# Nanobody variants against a Clostridiaceae metal-dependent phosphohydrolase

The starting nanobody sat with CDR3 against a largely helical surface of its target, a metal-dependent phosphohydrolase from Clostridiaceae, while CDR2 and several framework residues made further contacts. All structures came from modelling, and every effect on binding was predicted from those interfaces rather than measured.

Target sequence: MVYNKIKDFGGGDMNSLALKIAWDVHKNQKRKGSNAPYIIHPIEVAVILLENGADEDLITAGLLHDTLEDITSGRAELLKLIKANFSKRVVNIVLAVSEQEKISINRTLTRSEKINTWRVRKQESIDKLKISDLDVKMLSCADKLSNVRSMIEDYKMMKDNLWTMFNAGYDDQKWYYTEILKVFKDLNNYPMYKELEYKVNLLFR

Starting design: QLQLVESGGGLVQAGGSMRLSCAASSNIIDLIVGWHRQAPGKQRELVAKITDDGEEYADSVKGRFTISRDNTKNTVYLQMNSLKVEDTAVYYCAAMSEKYRGIYWGQGTQVTVSS

Predicted complex (target, then binder):
Amino acid sequence: MVYNKIKDFGGGDMNSLALKIAWDVHKNQKRKGSNAPYIIHPIEVAVILLENGADEDLITAGLLHDTLEDITSGRAELLKLIKANFSKRVVNIVLAVSEQEKISINRTLTRSEKINTWRVRKQESIDKLKISDLDVKMLSCADKLSNVRSMIEDYKMMKDNLWTMFNAGYDDQKWYYTEILKVFKDLNNYPMYKELEYKVNLLFR
Amino acid sequence: QLQLVESGGGLVQAGGSMRLSCAASSNIIDLIVGWHRQAPGKQRELVAKITDDGEEYADSVKGRFTISRDNTKNTVYLQMNSLKVEDTAVYYCAAMSEKYRGIYWGQGTQVTVSS
């Protein structure tokens, strides 16, 4: 069972609590094209990190990395819970990964504004990631790999119609993932980077 | 915990009209939401999508179909007029965030247009 693998690979009570928190935030969601619960993403990220030599804190941060962004209510209470039960390093990684996606524009954007600023906003995120430490880069690489794995499965079903789902179409998605590979170049000896590079090239051929 | 439930499908004569509804279990205002369809043996294709400030339509349905949304009910609608036999398909509601985590699909509703 996937739960038992998570429970045992990075240590005891900390990973178990992180998994319970992620489960409670993400439960009852399912990805299309899969019968698996939505919890698969944070578990997949944690497994990728383990396979790439991450320590317990980084694996724990992988389990938690989307919880603060995905919770529908009670974010402040969740943040208090995470701070009380996990190391400062775990908390800092989770917050840093959330911060790298924030943009300098601090107002709600219309769809036209979102489309017209898409590359600028993604470039801001890329620039923040360039200067982040190894923990954040490793977690972000595992996160992008999980996303690209899912995109390949969706591509099998939809082919080029997949790109009609995005506000930023094929050319913009290709540009973004190409820039992501450049940001992660220092990870080029990690299995996750090699897989990411292969799959990005496969997806955007 | 986003779930999408389609309703409103069924049998209709060519030239007729039908309205599909897609009820979401949570707020959809920041999502890309739309309708797709899949006829037997064909790839799933976009029919229409809607955001805060615009709609897009496949060329094959332009002028006949209208997508709309009610953010207070977390619901997206597809009004289908002047239906043709080639509109026969399973119609799916889909949503996706800009931060890609996969596509949220409904279970689909059958639309059958008889001649």

Numbering is sequential along each chain, without an antibody scheme. Residues belong to the binder unless identified as the target's. Each mutant was made from the best design so far and compared with it.

## CDR3 and the neighbouring loops

Ile32→Gln + Gly102→Val was predicted to bind worse. Ile32 in CDR1 had grazed target Met165 and Asn167, and Gly102 in CDR3 had lightly touched target Ser150 and Asp154. Valine may have crowded the loop, but the mutant could not be placed reliably.

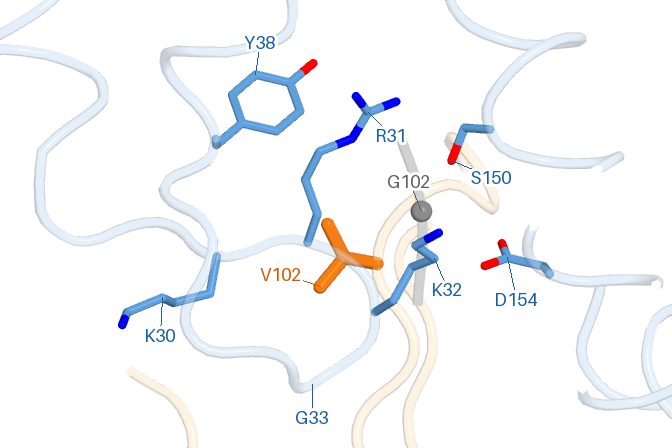
Gly102→Val near target Tyr38, Ser150 and Asp154, with the old residue gray, the new one orange and target residues blue. In every panel, a dashed line is a polar contact in that particular model; the text counts only contacts that most of the models share.

The calculation was essentially indifferent to Ile32→Met + Asp53→Asn, which was not kept. In a shifted pose, Met32 rested against target Phe166, while Asn53 in CDR2 lost the aspartate's hydrogen bonds to target Arg111 and Ser112. Gain and loss may have cancelled.

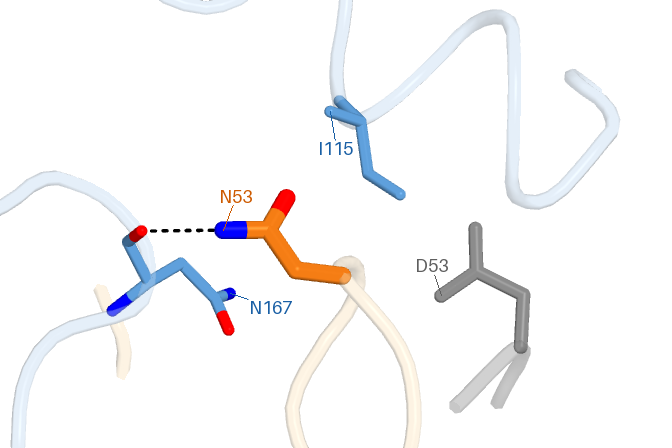
Asp53→Asn near target Ile115 and Asn167, with the old binder laid onto the new pose.

Thr51→Ser + Arg101→Gly was strongly disfavored by the calculation. Thr51 in CDR2 had leaned on target Arg111. Arg101 in CDR3 had formed salt bridges with target Asp66 and Asp143 and hydrogen bonds with target His41 and Asn147. Glycine has no side chain to replace these, which may explain why no dependable pose emerged.

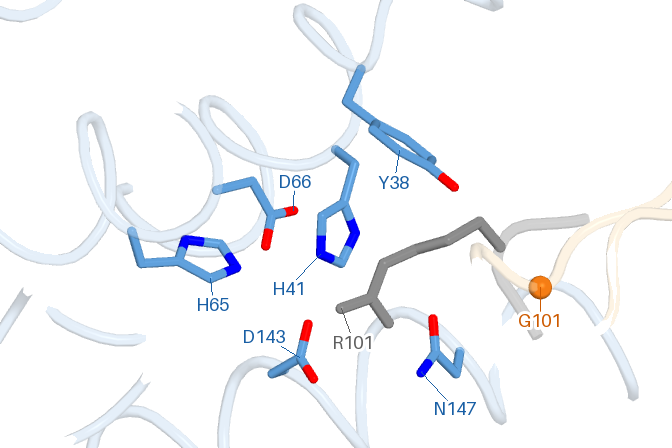
Arg101→Gly among target Tyr38, His41, Asp66 and Asp143.

Glu55→Thr + Lys99→Arg was predicted to bind better and became the best design so far. Lys99 in CDR3 had paired with target Asp66; arginine's broader charged group also reached target Asp70, and the side chain lay against target Glu69. The pose shifted, giving Tyr100 hydrogen bonds to the backbone of target Ser150 and Met151. Position 55 in CDR2 made no lasting contact either way, so its share was unknown.

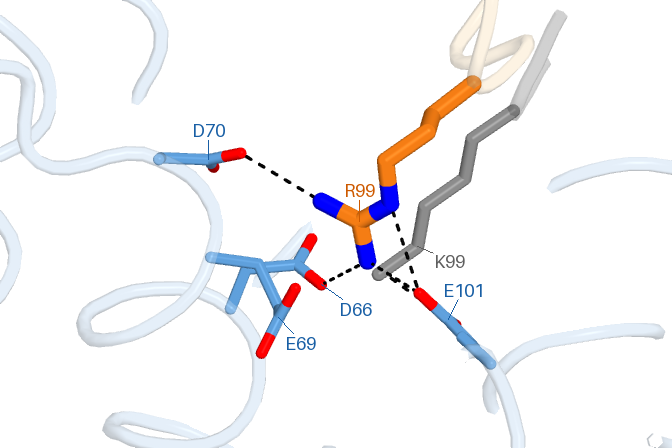
Lys99→Arg beside target Asp66, Glu69, Asp70 and Glu101.

The calculation favored Arg99→Lys + Tyr104→Val, and both were carried forward. Lysine kept only the bridge to target Asp66, while Val104 in CDR3 touched target Tyr38 as tyrosine had. Ser97 gained a backbone hydrogen bond to target Tyr38, and Glu56 lost its bridge to target Arg111. The smaller valine may have let the loop settle enough to outweigh the losses.

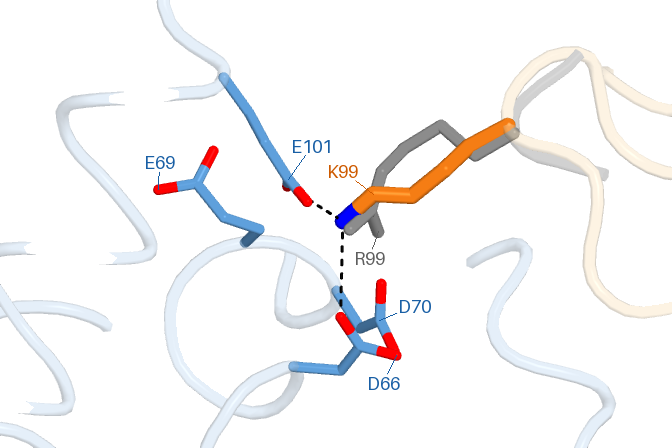
Arg99→Lys beside target Asp66, Glu69, Asp70 and Glu101.

## CDR1 and the second half of CDR3

Leu31→Asp + Ile32→Phe was predicted to bind far worse. Position 31 had no stable contact before or after, and Phe32 pressed against target Arg111 and Met165, which isoleucine had only brushed. The pose moved, and framework contacts with target Pro37, Ile40 and Met158 disappeared, suggesting that local packing came at a cost elsewhere.

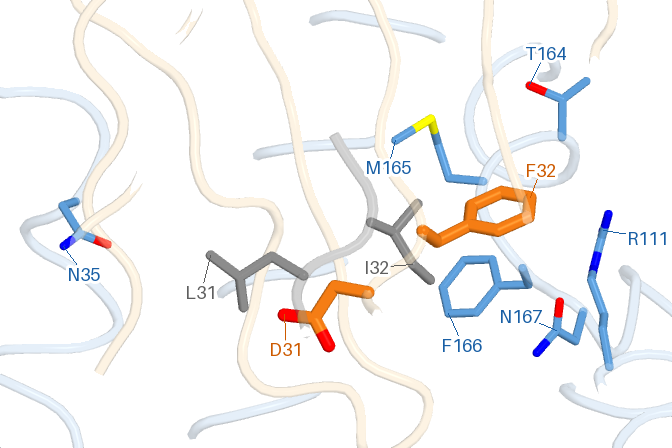
Leu31→Asp + Ile32→Phe near target Asn35, Arg111 and Met165.

The calculation heavily disfavored Leu31→Asn + Arg101→Val and gave no trustworthy pose. Leu31 had not steadily engaged the target, so the likelier cause was at position 101, where a short, neutral valine could not pair with target Asp66 and Asp143.

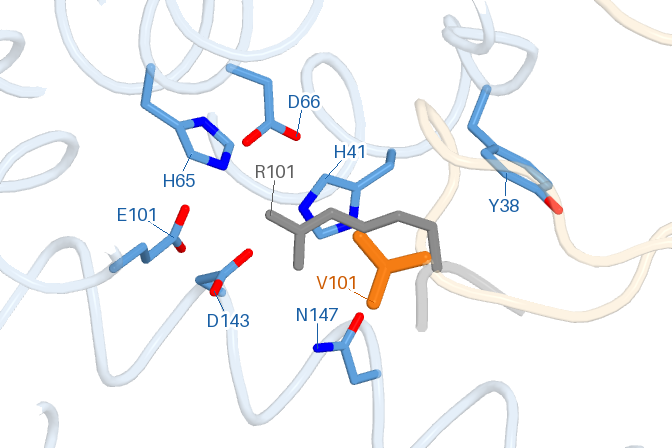
Arg101→Val laid onto the earlier pose, near target His41, Asp66 and Asp143.

Ile28→His + Ile103→His was also predicted to bind much worse. Ile28 had lacked a consistent partner, whereas Ile103 had nestled against target Asp154 and Met165. A polar ring may fit that spot poorly, although the mutant's placement was too uncertain to tell.

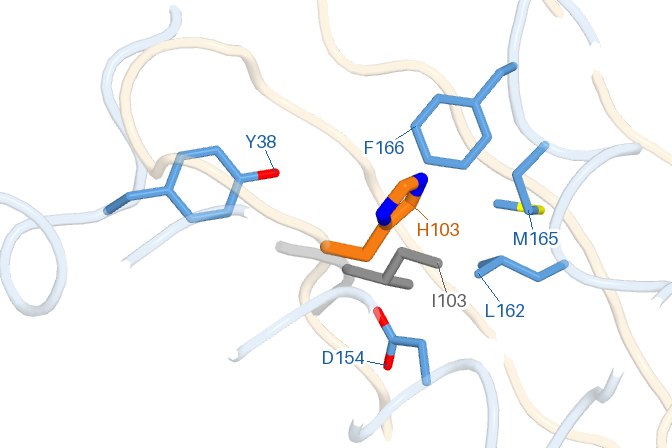
Ile103→His laid onto the earlier pose, near target Asp154 and Met165.

## The charged surfaces facing CDR2 and CDR3

Thr51→Glu + Lys99→Arg was favored by the calculation and became the best design so far. Where threonine had only skimmed target Arg111, Glu51 formed salt bridges with target Arg111 and Lys114 and a hydrogen bond with target Asn167. Asp52 also paired with target Lys114, and Arg99 bridged target Asp66, Asp70 and Glu101. Matching charges at both sites probably helped, though neither substitution was tested alone.

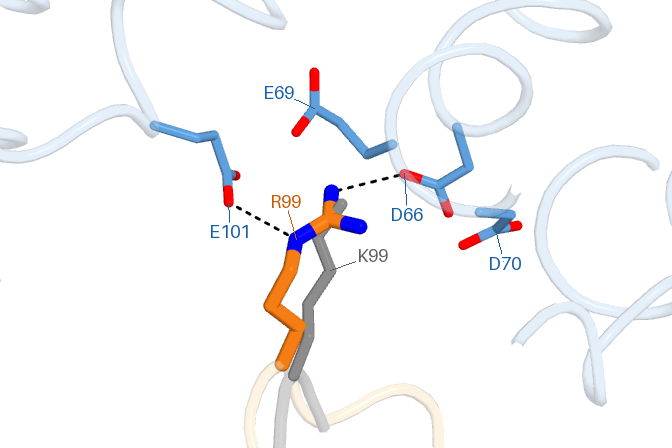
Lys99→Arg among target Asp66, Glu69, Asp70 and Glu101.

Predicted binding was far worse with Ser97→Phe + Glu98→Lys. Phe97 touched target Pro37 but lost the backbone hydrogen bond to target Tyr38. Glu98 had lain against target Lys114 and paired with target Arg121; lysine found no lasting partner, plausibly because those residues repelled it. The binder's N-terminus also lost contacts with target His26, Pro37 and Ile40.

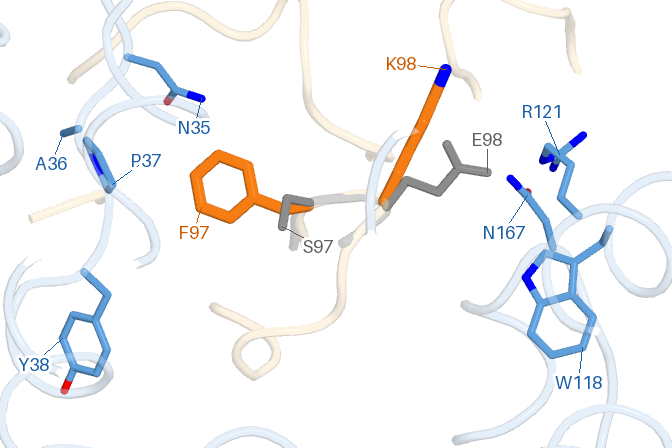
Ser97→Phe + Glu98→Lys near target Pro37, Tyr38 and Arg121.

Asn27→Arg + Asp52→Glu was disfavored by the calculation. Arg27 in CDR1 settled against target Lys30, which asparagine had grazed, but Glu52 lost the bridge to target Lys114, and so did Glu51. Since the charge at position 52 was unchanged, its extra length may have disturbed CDR2.

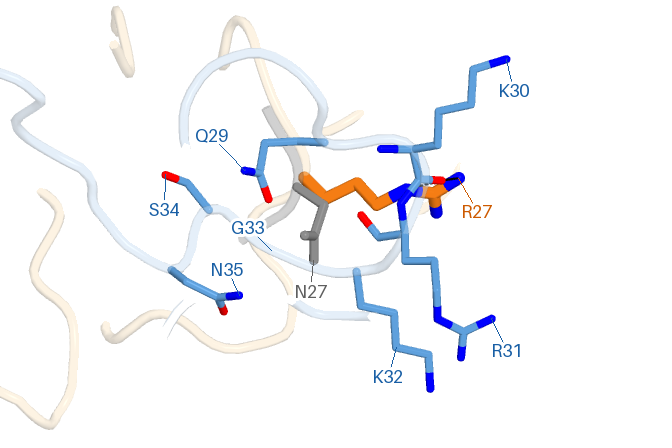
Asn27→Arg beside target residues Gln29 through Asn35.

Glu56→Tyr + Ile103→Tyr was predicted to bind far worse, and its pose remained unresolved. Tyrosine could not reproduce Glu56's salt bridge with target Arg111. At position 103, its ring may have fitted poorly against target Asp154 and Met165, as suspected for histidine.

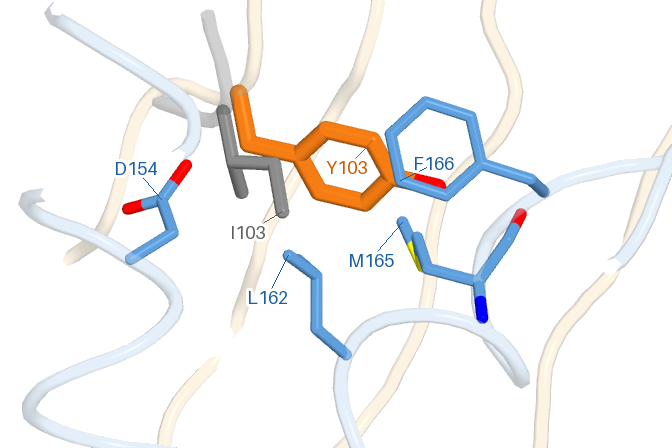
Ile103→Tyr laid onto the earlier pose, near target Asp154 and Met165.

## CDR3 and the N-terminal edge

The calculation disfavored Ser26→Arg + Arg101→Pro. In CDR1, position 26 traded contact with target Lys30 for hydrogen bonds to the backbone of target Lys27 and Gln29. Pro101 lacked arginine's salt bridges and lay against target Asn147, Met151 and Phe166. The shifted pose cost N-terminal contacts but brought Tyr100 to target Tyr38 and Asp66, perhaps softening the loss.

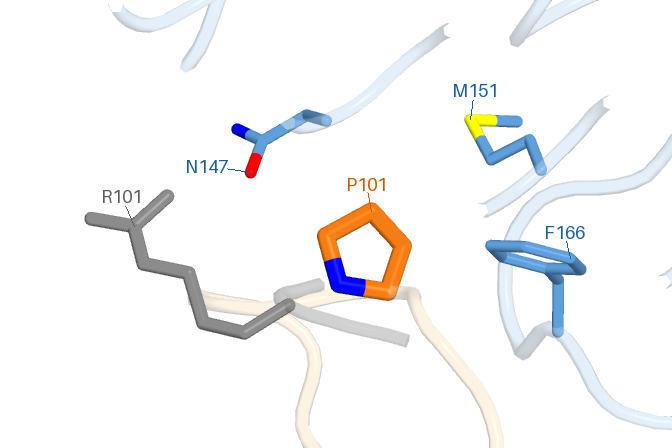
Arg101→Pro near target Asn147, Met151 and Phe166, with the old binder laid onto the new pose.

Ser97→Gly + Glu98→Asp was predicted to bind much worse. The links to target Tyr38, Lys114 and Arg121 vanished from these positions, along with N-terminal contacts. Aspartate may have been too short to reach despite its matching charge, and glycine may have loosened the loop.

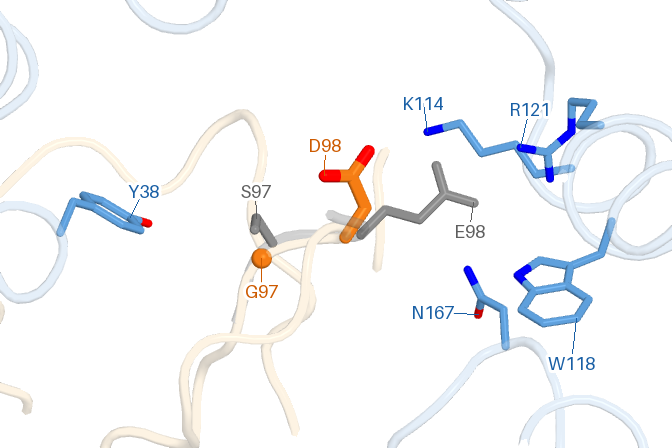
Ser97→Gly + Glu98→Asp near target Tyr38, Lys114 and Arg121.

Glu51→Ser + Val104→Tyr was strongly disfavored by the calculation. Serine kept the hydrogen bond to target Asn167 but lost the bridges to target Arg111 and Lys114. Tyr104 only brushed target Lys30 and Tyr38, and the pose shifted at the expense of N-terminal contacts. This agreed with the earlier gains involving Glu51 and Val104 without separating their effects.

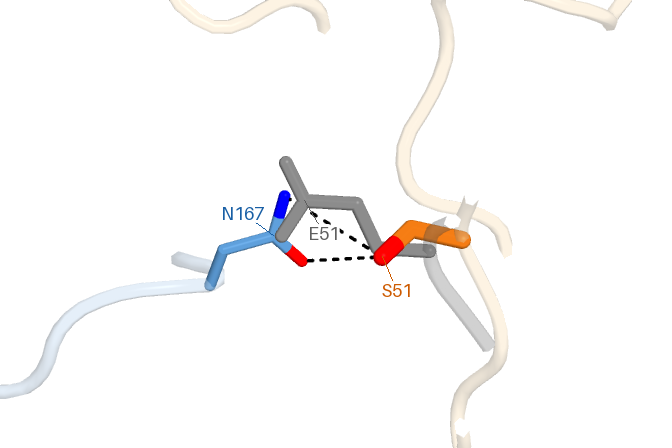
Glu51→Ser beside target Asn167, with the old binder laid onto the new pose.

With Ser26→Met + Gly102→Arg, predicted binding was far worse. Position 26 moved from target Lys30 to target Gln29. Arg102 retained the backbone hydrogen bond to target Tyr38 and added a salt bridge with target Glu44, yet Gln1, Ile32 and His36 lost packing contacts. As with valine earlier, bulk at position 102 may have kept the binder from seating well.

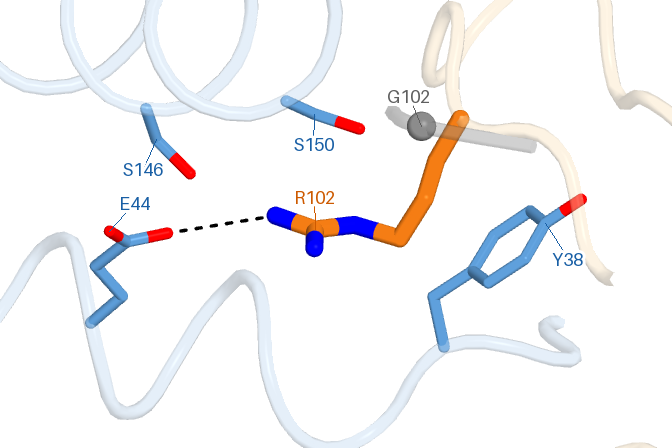
Gly102→Arg among target Tyr38, Glu44, Ser146 and Ser150.

## The surface around target Phe166

Asp30→Asn + Met96→Lys was predicted to bind worse. In CDR1, Asn30 lost the hydrogen bond to target Asn35. In CDR3, Lys96 kept methionine's contacts with target Met165 and Phe166 and bonded to the former's backbone, but Ile32, His36 and Arg44 lost contacts with target methionines. A charge may be costly on this nonpolar surface.

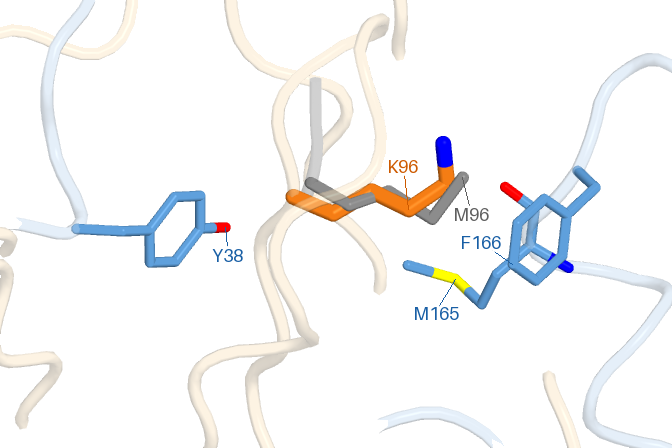
Met96→Lys near target Tyr38, Met165 and Phe166.

The calculation strongly disfavored Arg99→Gln + Tyr100→Trp. Neutral Gln99 replaced the salt bridges with a hydrogen bond to target Glu101. Trp100 covered much the same surface as tyrosine but lost its hydrogen bonds to target Met151 and Asp154. The pose shifted and N-terminal contacts fell away, suggesting that packing could not replace the polar links.

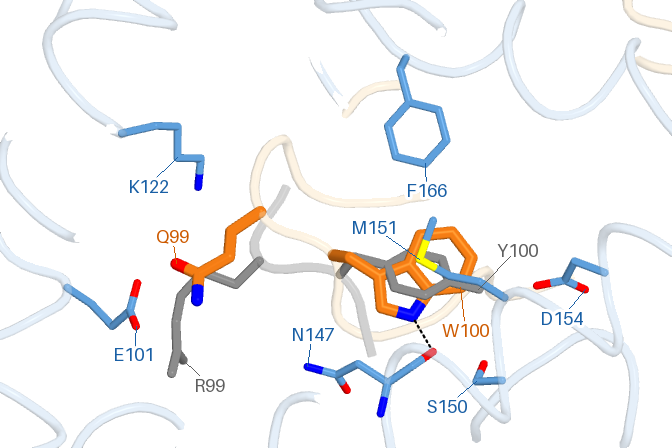
Arg99→Gln + Tyr100→Trp near target Glu101, Asn147, Asp154 and Phe166.

## The whole interface

The best design overall carried Thr51→Glu + Glu55→Thr + Lys99→Arg + Tyr104→Val. It was predicted to bind far better than the start, with a confidently modelled interface.

Final design: QLQLVESGGGLVQAGGSMRLSCAASSNIIDLIVGWHRQAPGKQRELVAKIEDDGTEYADSVKGRFTISRDNTKNTVYLQMNSLKVEDTAVYYCAAMSERYRGIVWGQGTQVTVSS

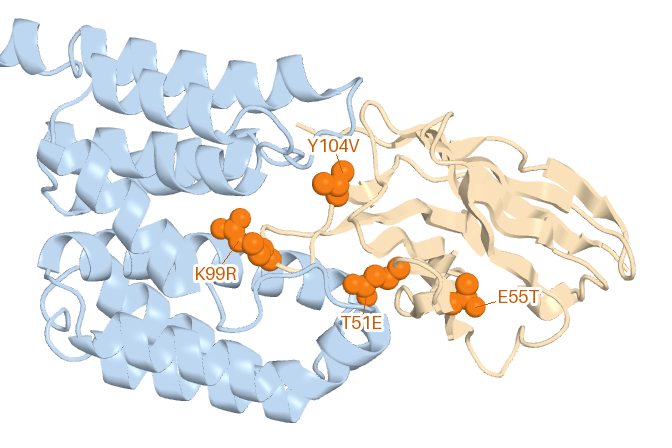
The final complex, with the target pale blue, the binder pale orange and side chains that differ from the start as orange spheres.

Because substitutions came in pairs, preferences at single positions remain inferences. The predictions favored complementary charges: Arg99 and Arg101 facing the acidic cluster around target Asp66, Glu51, Asp52 and Glu56 facing target Arg111 and Lys114, and Glu98 reaching target Arg121.

Around these, they favored an aromatic hydrogen-bond donor at Tyr100, nonpolar Met96 and Ile103 against target Met165, and compact Ser97, Gly102 and Val104 beside target Tyr38. The favored pose also kept the N-terminus against target Pro37 and Ile40, and framework His36 and Trp105 on target methionines.

The predictions argued against removing Arg101, changing the length of the acids at 52 and 98, adding bulk at 102, placing rings at 32, 97 or 103, or putting a charge at 96. New local contacts were generally disfavored when they came with the loss of framework contacts.